Reshaping a minibinder against ribose 5-phosphate isomerase B

Our target was bacterial ribose 5-phosphate isomerase B: MKTIAIGADDAAYAFRDAIVAYLNGLGINVADYSSDKRQGSTVYPDVAHAVAMSIKQGEHERGILICGTGIGMSIVANKVPGVRAAQCHDTFSAERARKSNNAQIITLGARVIGAELGKKNYSGVA

Our starting minibinder was this: MEDIEAANRRARRRWRRRRRRGLLPDEVMEEIFAIMADDAGGDEDEAYETAVTLLEIVDAFLQ

In silico complex, binder last:
Amino acid sequence: MKTIAIGADDAAYAFRDAIVAYLNGLGINVADYSSDKRQGSTVYPDVAHAVAMSIKQGEHERGILICGTGIGMSIVANKVPGVRAAQCHDTFSAERARKSNNAQIITLGARVIGAELGKKNYSGVA
Amino acid sequence: MEDIEAANRRARRRWRRRRRRGLLPDEVMEEIFAIMADDAGGDEDEAYETAVTLLEIVDAFLQ
């Protein structure tokens, strides 16, 4: 399938919007399960569960979950049998999530990538 | 020991290399930058660094 599932809670709508714009620009369709698109419960566990179930049921092959830290969404998505989610905040981790761990879902923290990780970029010489 | 201007030059070089891959129209990248700048309260350097980091991670996952 060419469609990527995405889900964000209210801590991460800007990050969701940036990713959607990026993917659409590449010609990739996005199915958005985020809190502001939901009629019922808007809590992040229900967002993560919806994305994970869409993967389990074969509606989508890949998913992206974003909240404040990405931790809770990873925990929730991994409770769906047959679904693998990995929290990733760098390109090496994202690559290994796919190539070494067959993750269908990555989770990201807006507060980790945003102000907190941005500050670390000034010290990023290894 | 690293001065802020040197760090910003490196971040801008990384961003230009990704755009040079030829995958996105300029207006899409401007939209993404605007979204991230608004989220960062108008801090353009933070917005640039955040957008580059975010999209690099997404690209690595989708390869």
């Amino acid at each position: 399938m060419k469609t990527i599932a995405i889900g964000a809670d209210d801590a991460a709508y800007a990050f969701r919007d940036a990713i959607v714009a990026y993917l659409n620009g590449l010609g990739i369709n996005v199915a958005d399960y985020s809190s502001d698109k939901r009629q019922g419960s808007t809590v992040y566990p229900d967002v993560a569960h919806a994305v994970a179930m869409s993967i389990k049921q074969g509606e989508h092959e890949r998913g992206i979950l974003i909240c404040g830290t990405g931790i809770g969404m990873s925990i929730v998505a991994n409770k769906v049998p047959g679904v693998r989610a990995a929290q990733c905040h760098d390109t090496f981790s994202a690559e290994r999530a796919r190539k070494s761990n067959n993750a269908q879902i990555i989770t990201l923290g807006a507060r980790v990538i945003g102000a907190e990780l941005g500050k670390k970029n000034y010290s990023g010489v290894a | 020991m690293e001065d802020i201007e040197a760090a910003n030059r490196r971040a801008r070089r990384r961003w230009r290399r990704r755009r040079r891959r030829g995958l996105l129209p300029d207006e899409v990248m401007e939209e993404i930058f605007a979204i991230m700048a608004d989220d960062a309260g108008g801090d353009e350097d933070e917005a640039y660094e955040t957008a580059v980091t975010l999209l690099e991670i997404v690209d690595a996952f989708l390869q």

Every structure and outcome here came from computation, and none was measured at the bench.

We began with E2D + D39E, and with these substitutions applied, binding was predicted to stay flat. Binder position 2, in the first helix, made no lasting contact either way. In the second helix, Glu39 rested against the target's Ala14 just as the shorter aspartate had. Both charges were preserved, and the starting design remained the running best.

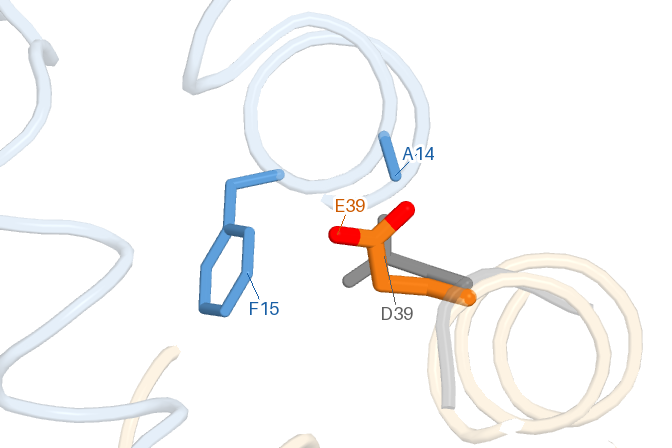
D39E is shown beside target Ala14 and Phe15, with the old side chain gray, the new one orange and the target's residues blue. The close-ups each come from a single predicted structure, whose polar contacts are dashed; only those that persist from model to model count as bonds in the text.

Computationally, the binder carrying E46A + D59R bound more favorably than the running best. Both positions lay in the third helix. Ala46 gave up a glancing contact with target Ala115, and Arg59 only brushed target Tyr22, to which Asp59 had hydrogen-bonded. Further along, binder Phe61 gained target Gly63, while binder Leu62 gained target Leu23 and a backbone hydrogen bond to target Arg62. The helix end may have seated better, though neither substitution could be credited alone. Both were kept.

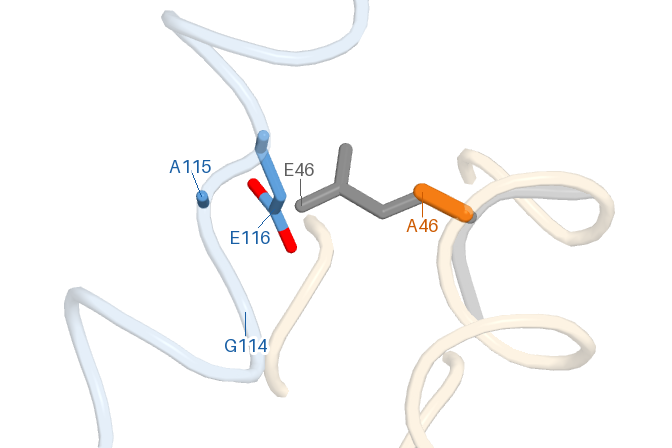
E46A is shown near target Gly114, Ala115 and Glu116.

For the mutant E56Q + Q63I, the predicted verdict was destabilizing for binding. Binder position 56 still grazed target Thr91, while the terminal residue traded light contacts with target Arg62 and Arg98 for one with Lys99. Contacts shifted both ways elsewhere, including a loss between binder Val58 and target Tyr22, but no clear cause emerged.

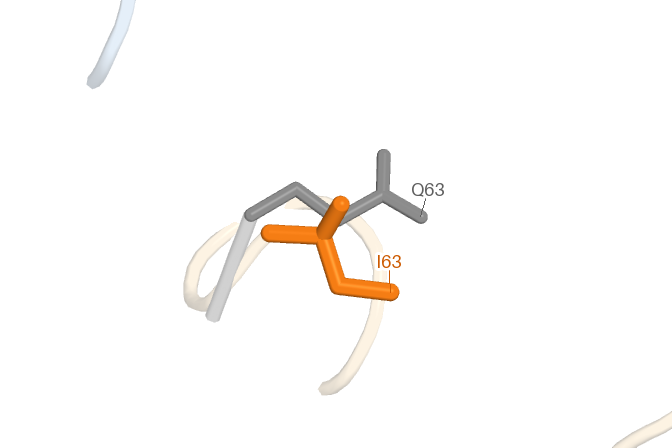
Q63I is shown with no target residue close enough to draw.

With I32V + R59I applied, binding was expected to go down. In the binder's second helix, the smaller Val32 kept target Tyr22 but no longer reached Ala21. Binder Ile59 now leaned on that same tyrosine, while its neighbor Val58 lost both the tyrosine and target Ile64. The new hydrophobic contact may have come at the expense of existing ones.

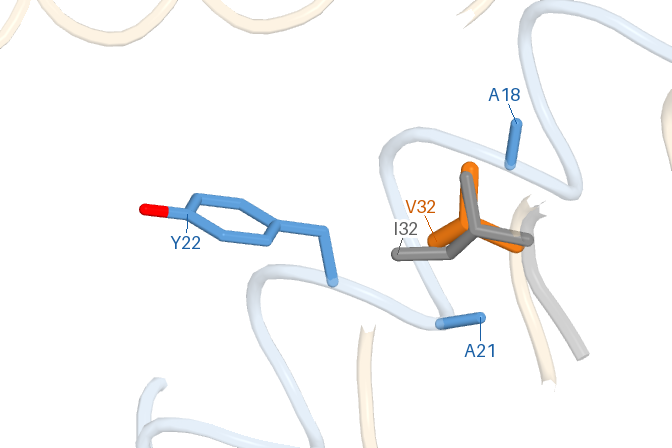
I32V is shown with target Ala18, Ala21 and Tyr22.

In the calculations, the binder carrying L24V + E30D compared favorably with the running best, and replaced it. In the binder's loop, Val24 covered target Tyr22, Gly25 and Leu26 as leucine had, while position 30 stayed off the interface. Binder Val28 moved from target Gly25 to Ala21. Perhaps the more compact loop residue let the second helix settle differently, although L24V was never tested alone.

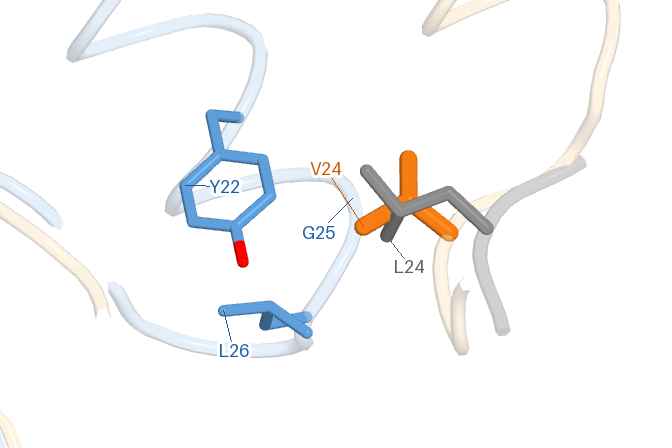
L24V is shown with target Tyr22, Gly25 and Leu26.

The mutant T53L + I57N was predicted to be strongly destabilizing for binding. In the third helix, Leu53 kept threonine's contact with target Ile113. Binder Ile57 had lain against target His89, Asp90 and Leu108; asparagine hydrogen-bonded to the Asp90 backbone but let go of Leu108. That bond was plausibly poor compensation for a well-fitted nonpolar side chain.

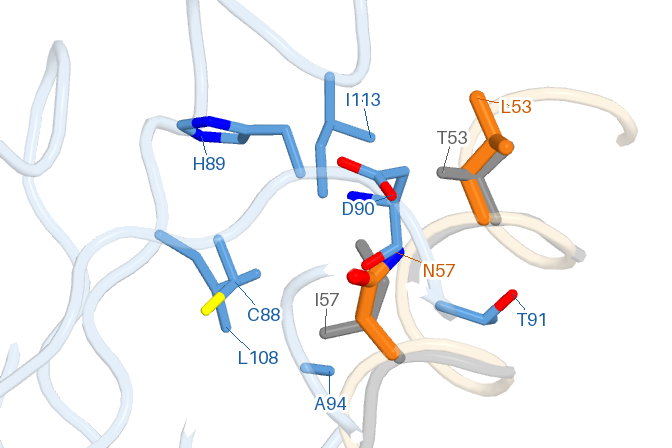
I57N and T53L are shown with target residues including His89, Asp90, Leu108 and Ile113.

When V24Q + T50V + F61V was applied, predicted binding went down sharply. Binder Gln24 left the target, Val50 kept threonine's partners, and the whole binder shifted. Near the end of the third helix, Val61 retained target Arg62, Ile64 and Ile106 but lacked the ring's reach to Gly63, Arg98, Gln104 and Ile105. An underfilled pocket and a detached loop could both have contributed.

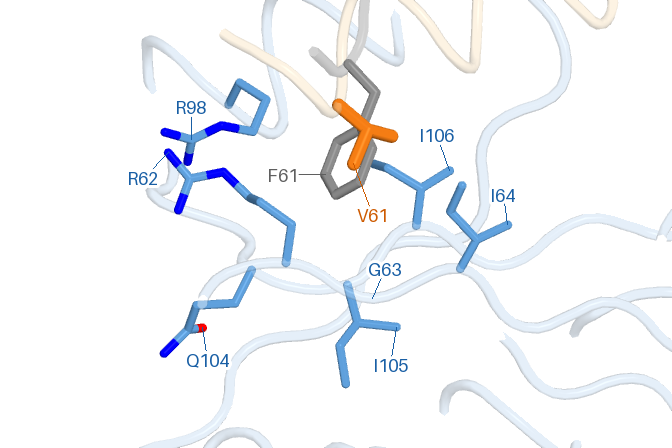
F61V is shown with target residues including Arg62, Ile64, Arg98 and Ile106.

Computationally, the binder carrying V24P + D39N + E49D bound less favorably than the running best. Binder Pro24 and Asn39 kept their predecessors' partners, and Asp49 met target Leu117. Elsewhere, binder Ile35 lost target Ala18, and binder Phe61 lost target Gly63. Proline may have constrained the loop, but the contacts did not settle the matter.

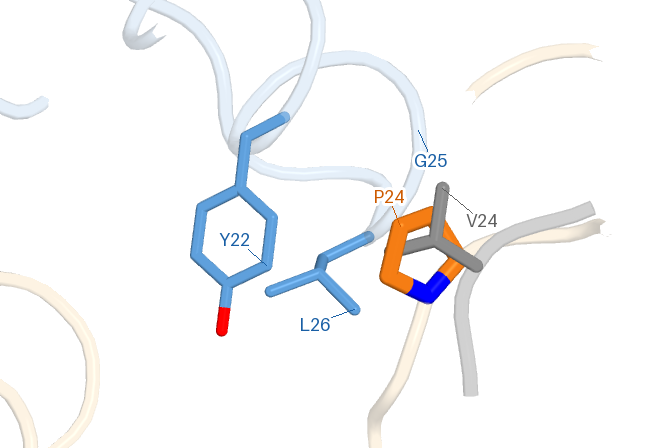
V24P is shown beside target Tyr22, Gly25 and Leu26.

For L23E + E27S + E49T, the computed verdict was stabilizing for binding. In the binder's loop, Leu23 had merely skimmed target Leu26, whereas Glu23 hydrogen-bonded to target Tyr22, as did Arg18 from the binder's first helix. Neither Ser27 nor Thr49 held a steady contact with the target. A tyrosine hydroxyl can both donate and accept hydrogen bonds, so the new partners offered a likely explanation. All three substitutions entered the running best.

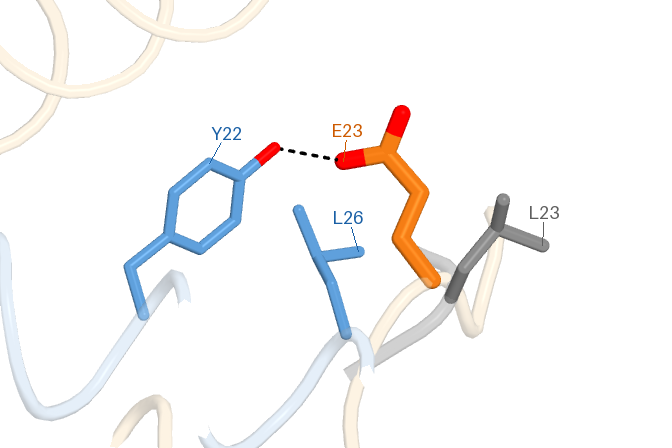
L23E is shown with target Tyr22 and Leu26.

With V28F + L62P applied, binding was predicted to fall steeply, and the binder could not be placed reliably. Previously, binder Val28 had sat against target Gly25, and binder Leu62 against target Leu23 and Ile28. A bulky ring might have crowded the first site, and proline might have disturbed the helix end, but there were no trustworthy new contacts to check.

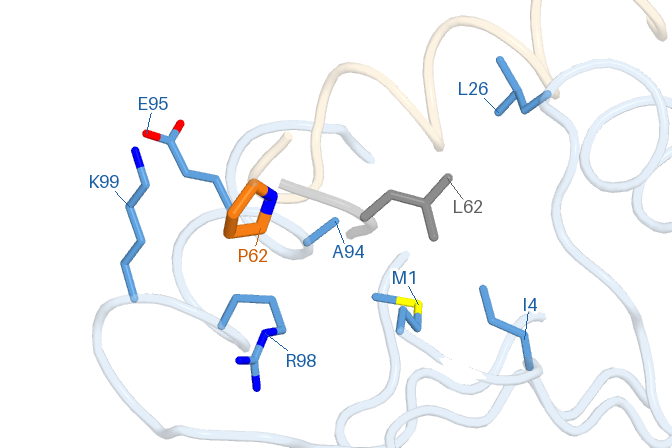
L62P is overlaid on the earlier design's pose, near target residues including Ile4, Leu26 and Arg98.

As modelled, the binder carrying E23Q + I32L + R59Y bound far less favorably than the running best. Binder Gln23 lacked the hydrogen bond to target Tyr22, and binder Leu32 moved from that ring to target Ala18. Binder Tyr59, like arginine, scarcely reached it. Together, the substitutions seemed to loosen the hold on the target's tyrosine.

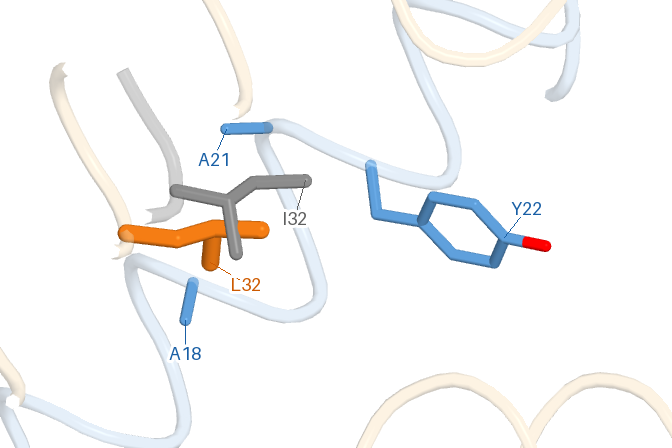
I32L is shown with target Ala18, Ala21 and Tyr22.

The mutant V24S + A40Y came out as strongly destabilizing for predicted binding. The small, polar Ser24 abandoned the target patch that valine had covered, and binder Arg18 and Glu23 both lost their hydrogen bonds to target Tyr22. Binder Tyr40 added only faint contacts with target Phe15 and Gly114. Valine had probably helped hold the loop where those bonds could form.

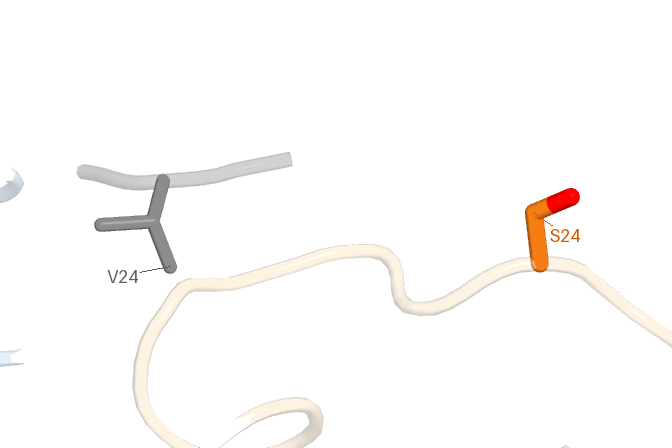
V24S is shown with the old binder laid onto the new pose and no target residue near enough to draw.

When E31R + E56D was applied, binding was expected to stay level. Binder position 31 still only brushed target Ala21, and position 56 target Thr91. These peripheral sites apparently tolerated a charge reversal and a shorter acid, and the running best stood.

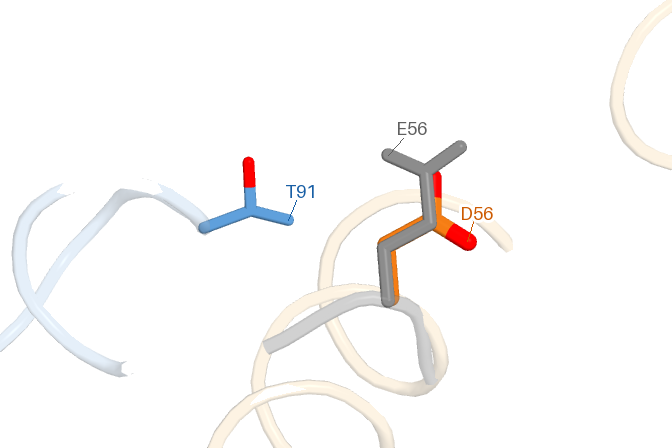
E56D is shown beside target Thr91.

Computationally, the binder carrying E23Q + L54F compared unfavorably with the running best. In the third helix, Phe54 kept target Phe15 and Ile19 and added Ala18. However, both hydrogen bonds to target Tyr22 disappeared, and binder Leu62 lost target Ile28. Either the uncharged glutamine or the bulkier ring could have been responsible.

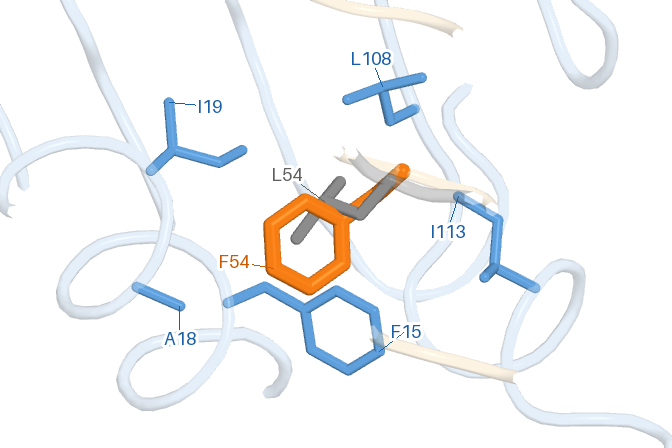
L54F is shown with target residues including Phe15, Ala18 and Ile19.

For N8Q + F61D, the predicted verdict was severely destabilizing for binding. Binder position 8 stayed away from the target, which pointed toward position 61. There, aspartate formed a salt bridge with target Arg62 and a backbone hydrogen bond to Arg98, but of the ring's packing it kept only Ile106. As with valine earlier, the pocket appeared to miss a large hydrophobic occupant.

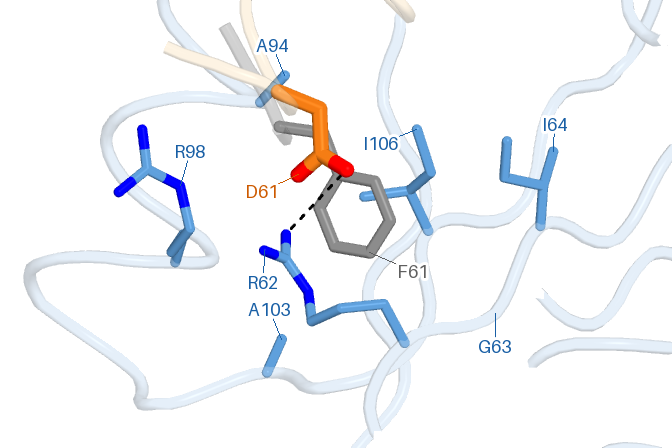
F61D is shown with target residues including Arg62, Ile64, Arg98 and Ile106.

With A46L + I57Q applied, modelled binding dropped a long way. Binder Leu46 hardly reached target Gly114. Binder Gln57 kept isoleucine's partners and hydrogen-bonded to the backbone of target Asp90, while binder Arg18 lost its bond to target Tyr22. Since target Leu108 stayed in contact this time, the cost of burying an amide was a more plausible link with the asparagine mutant.

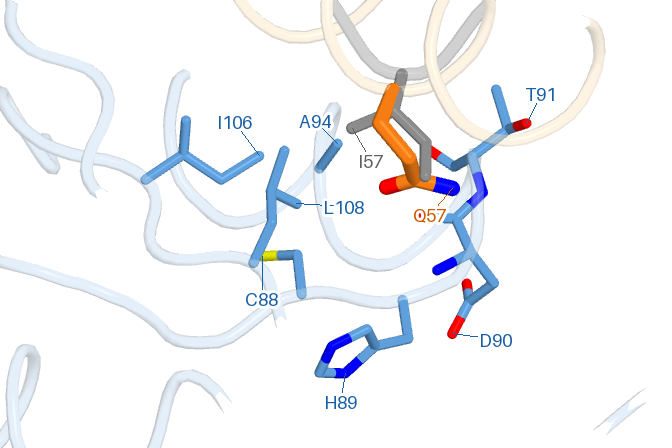
I57Q is shown with target residues including His89, Asp90 and Leu108.

In the calculations, the binder carrying V24T + A46Y + I57L bound much less favorably than the running best. Binder Tyr46 gained target Gly114 and Leu117, and binder Leu57 added target Thr91 and Ile113. Yet binder Thr24, valine's size but polar, came away from the target, and both hydrogen bonds to target Tyr22 vanished. The loop's release may have outweighed the gains, though leucine's different shape could also have hurt.

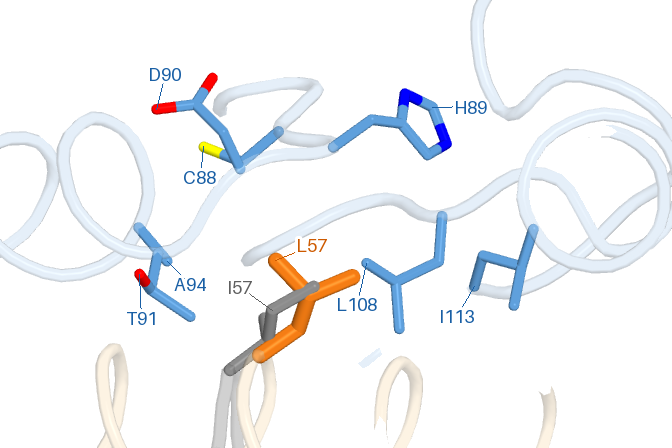
I57L is shown with target residues including His89, Asp90, Thr91, Leu108 and Ile113.

The mutant E23A + V24P + M36Y was predicted to be greatly destabilizing for binding, and no dependable arrangement of the complex emerged. Alanine could not supply glutamate's hydrogen bond, and proline had already appeared in a losing mutant. Tyrosine may also have fitted poorly where the binder's flexible Met36 had met target Ala14 and Phe15, but this remained conjecture.

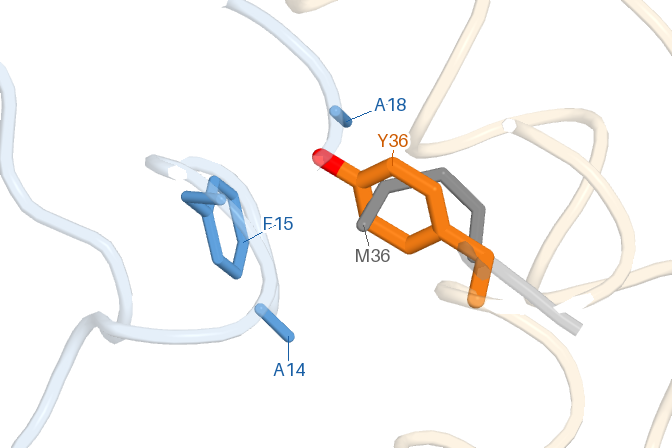
M36Y is shown with target Ala14, Phe15 and Ala18.

The best design overall therefore carried L23E + L24V + E27S + E30D + E46A + E49T + D59R. It was predicted to bind far better than the start, with a confidently modelled interface, and this was its sequence: MEDIEAANRRARRRWRRRRRRGEVPDSVMDEIFAIMADDAGGDEDAAYTTAVTLLEIVRAFLQ

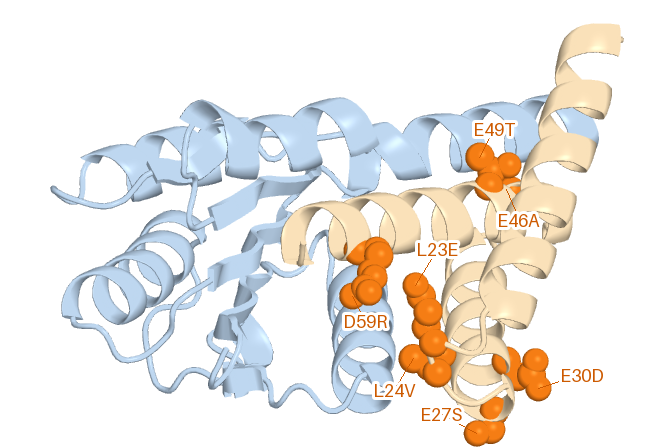
The final complex is shown with the target pale blue, the binder pale orange and the side chains that differ from the start as orange spheres.

So what did this target want? The predictions favored a hydrophobic face on the binder's third helix: a large ring, Phe61, in the pocket around target Ile64 and Ile106, and the nonpolar Ile57 against target His89, Asp90 and Leu108. Binder Leu54, Val58 and Leu62 continued that face, while Ile32, Ile35 and Met36 lined the target helix from Ala14 to Tyr22. In the binder's loop, they favored the compact, nonpolar Val24, with binder Glu23 and Arg18 hydrogen-bonding to target Tyr22.

They tolerated the polar swaps E2D + D39E and E31R + E56D. They disfavored mutants with polar residues or proline at binder position 24, amides at 57, a small or charged residue at 61, or no glutamate at 23 once it was in place, as well as those with new rings at 28, 36 or 54 or proline at 62. Because substitutions always came in groups, each preference remained an inference, but the predictions repeatedly favored preserving a snug nonpolar fit over trading it for a new polar bond.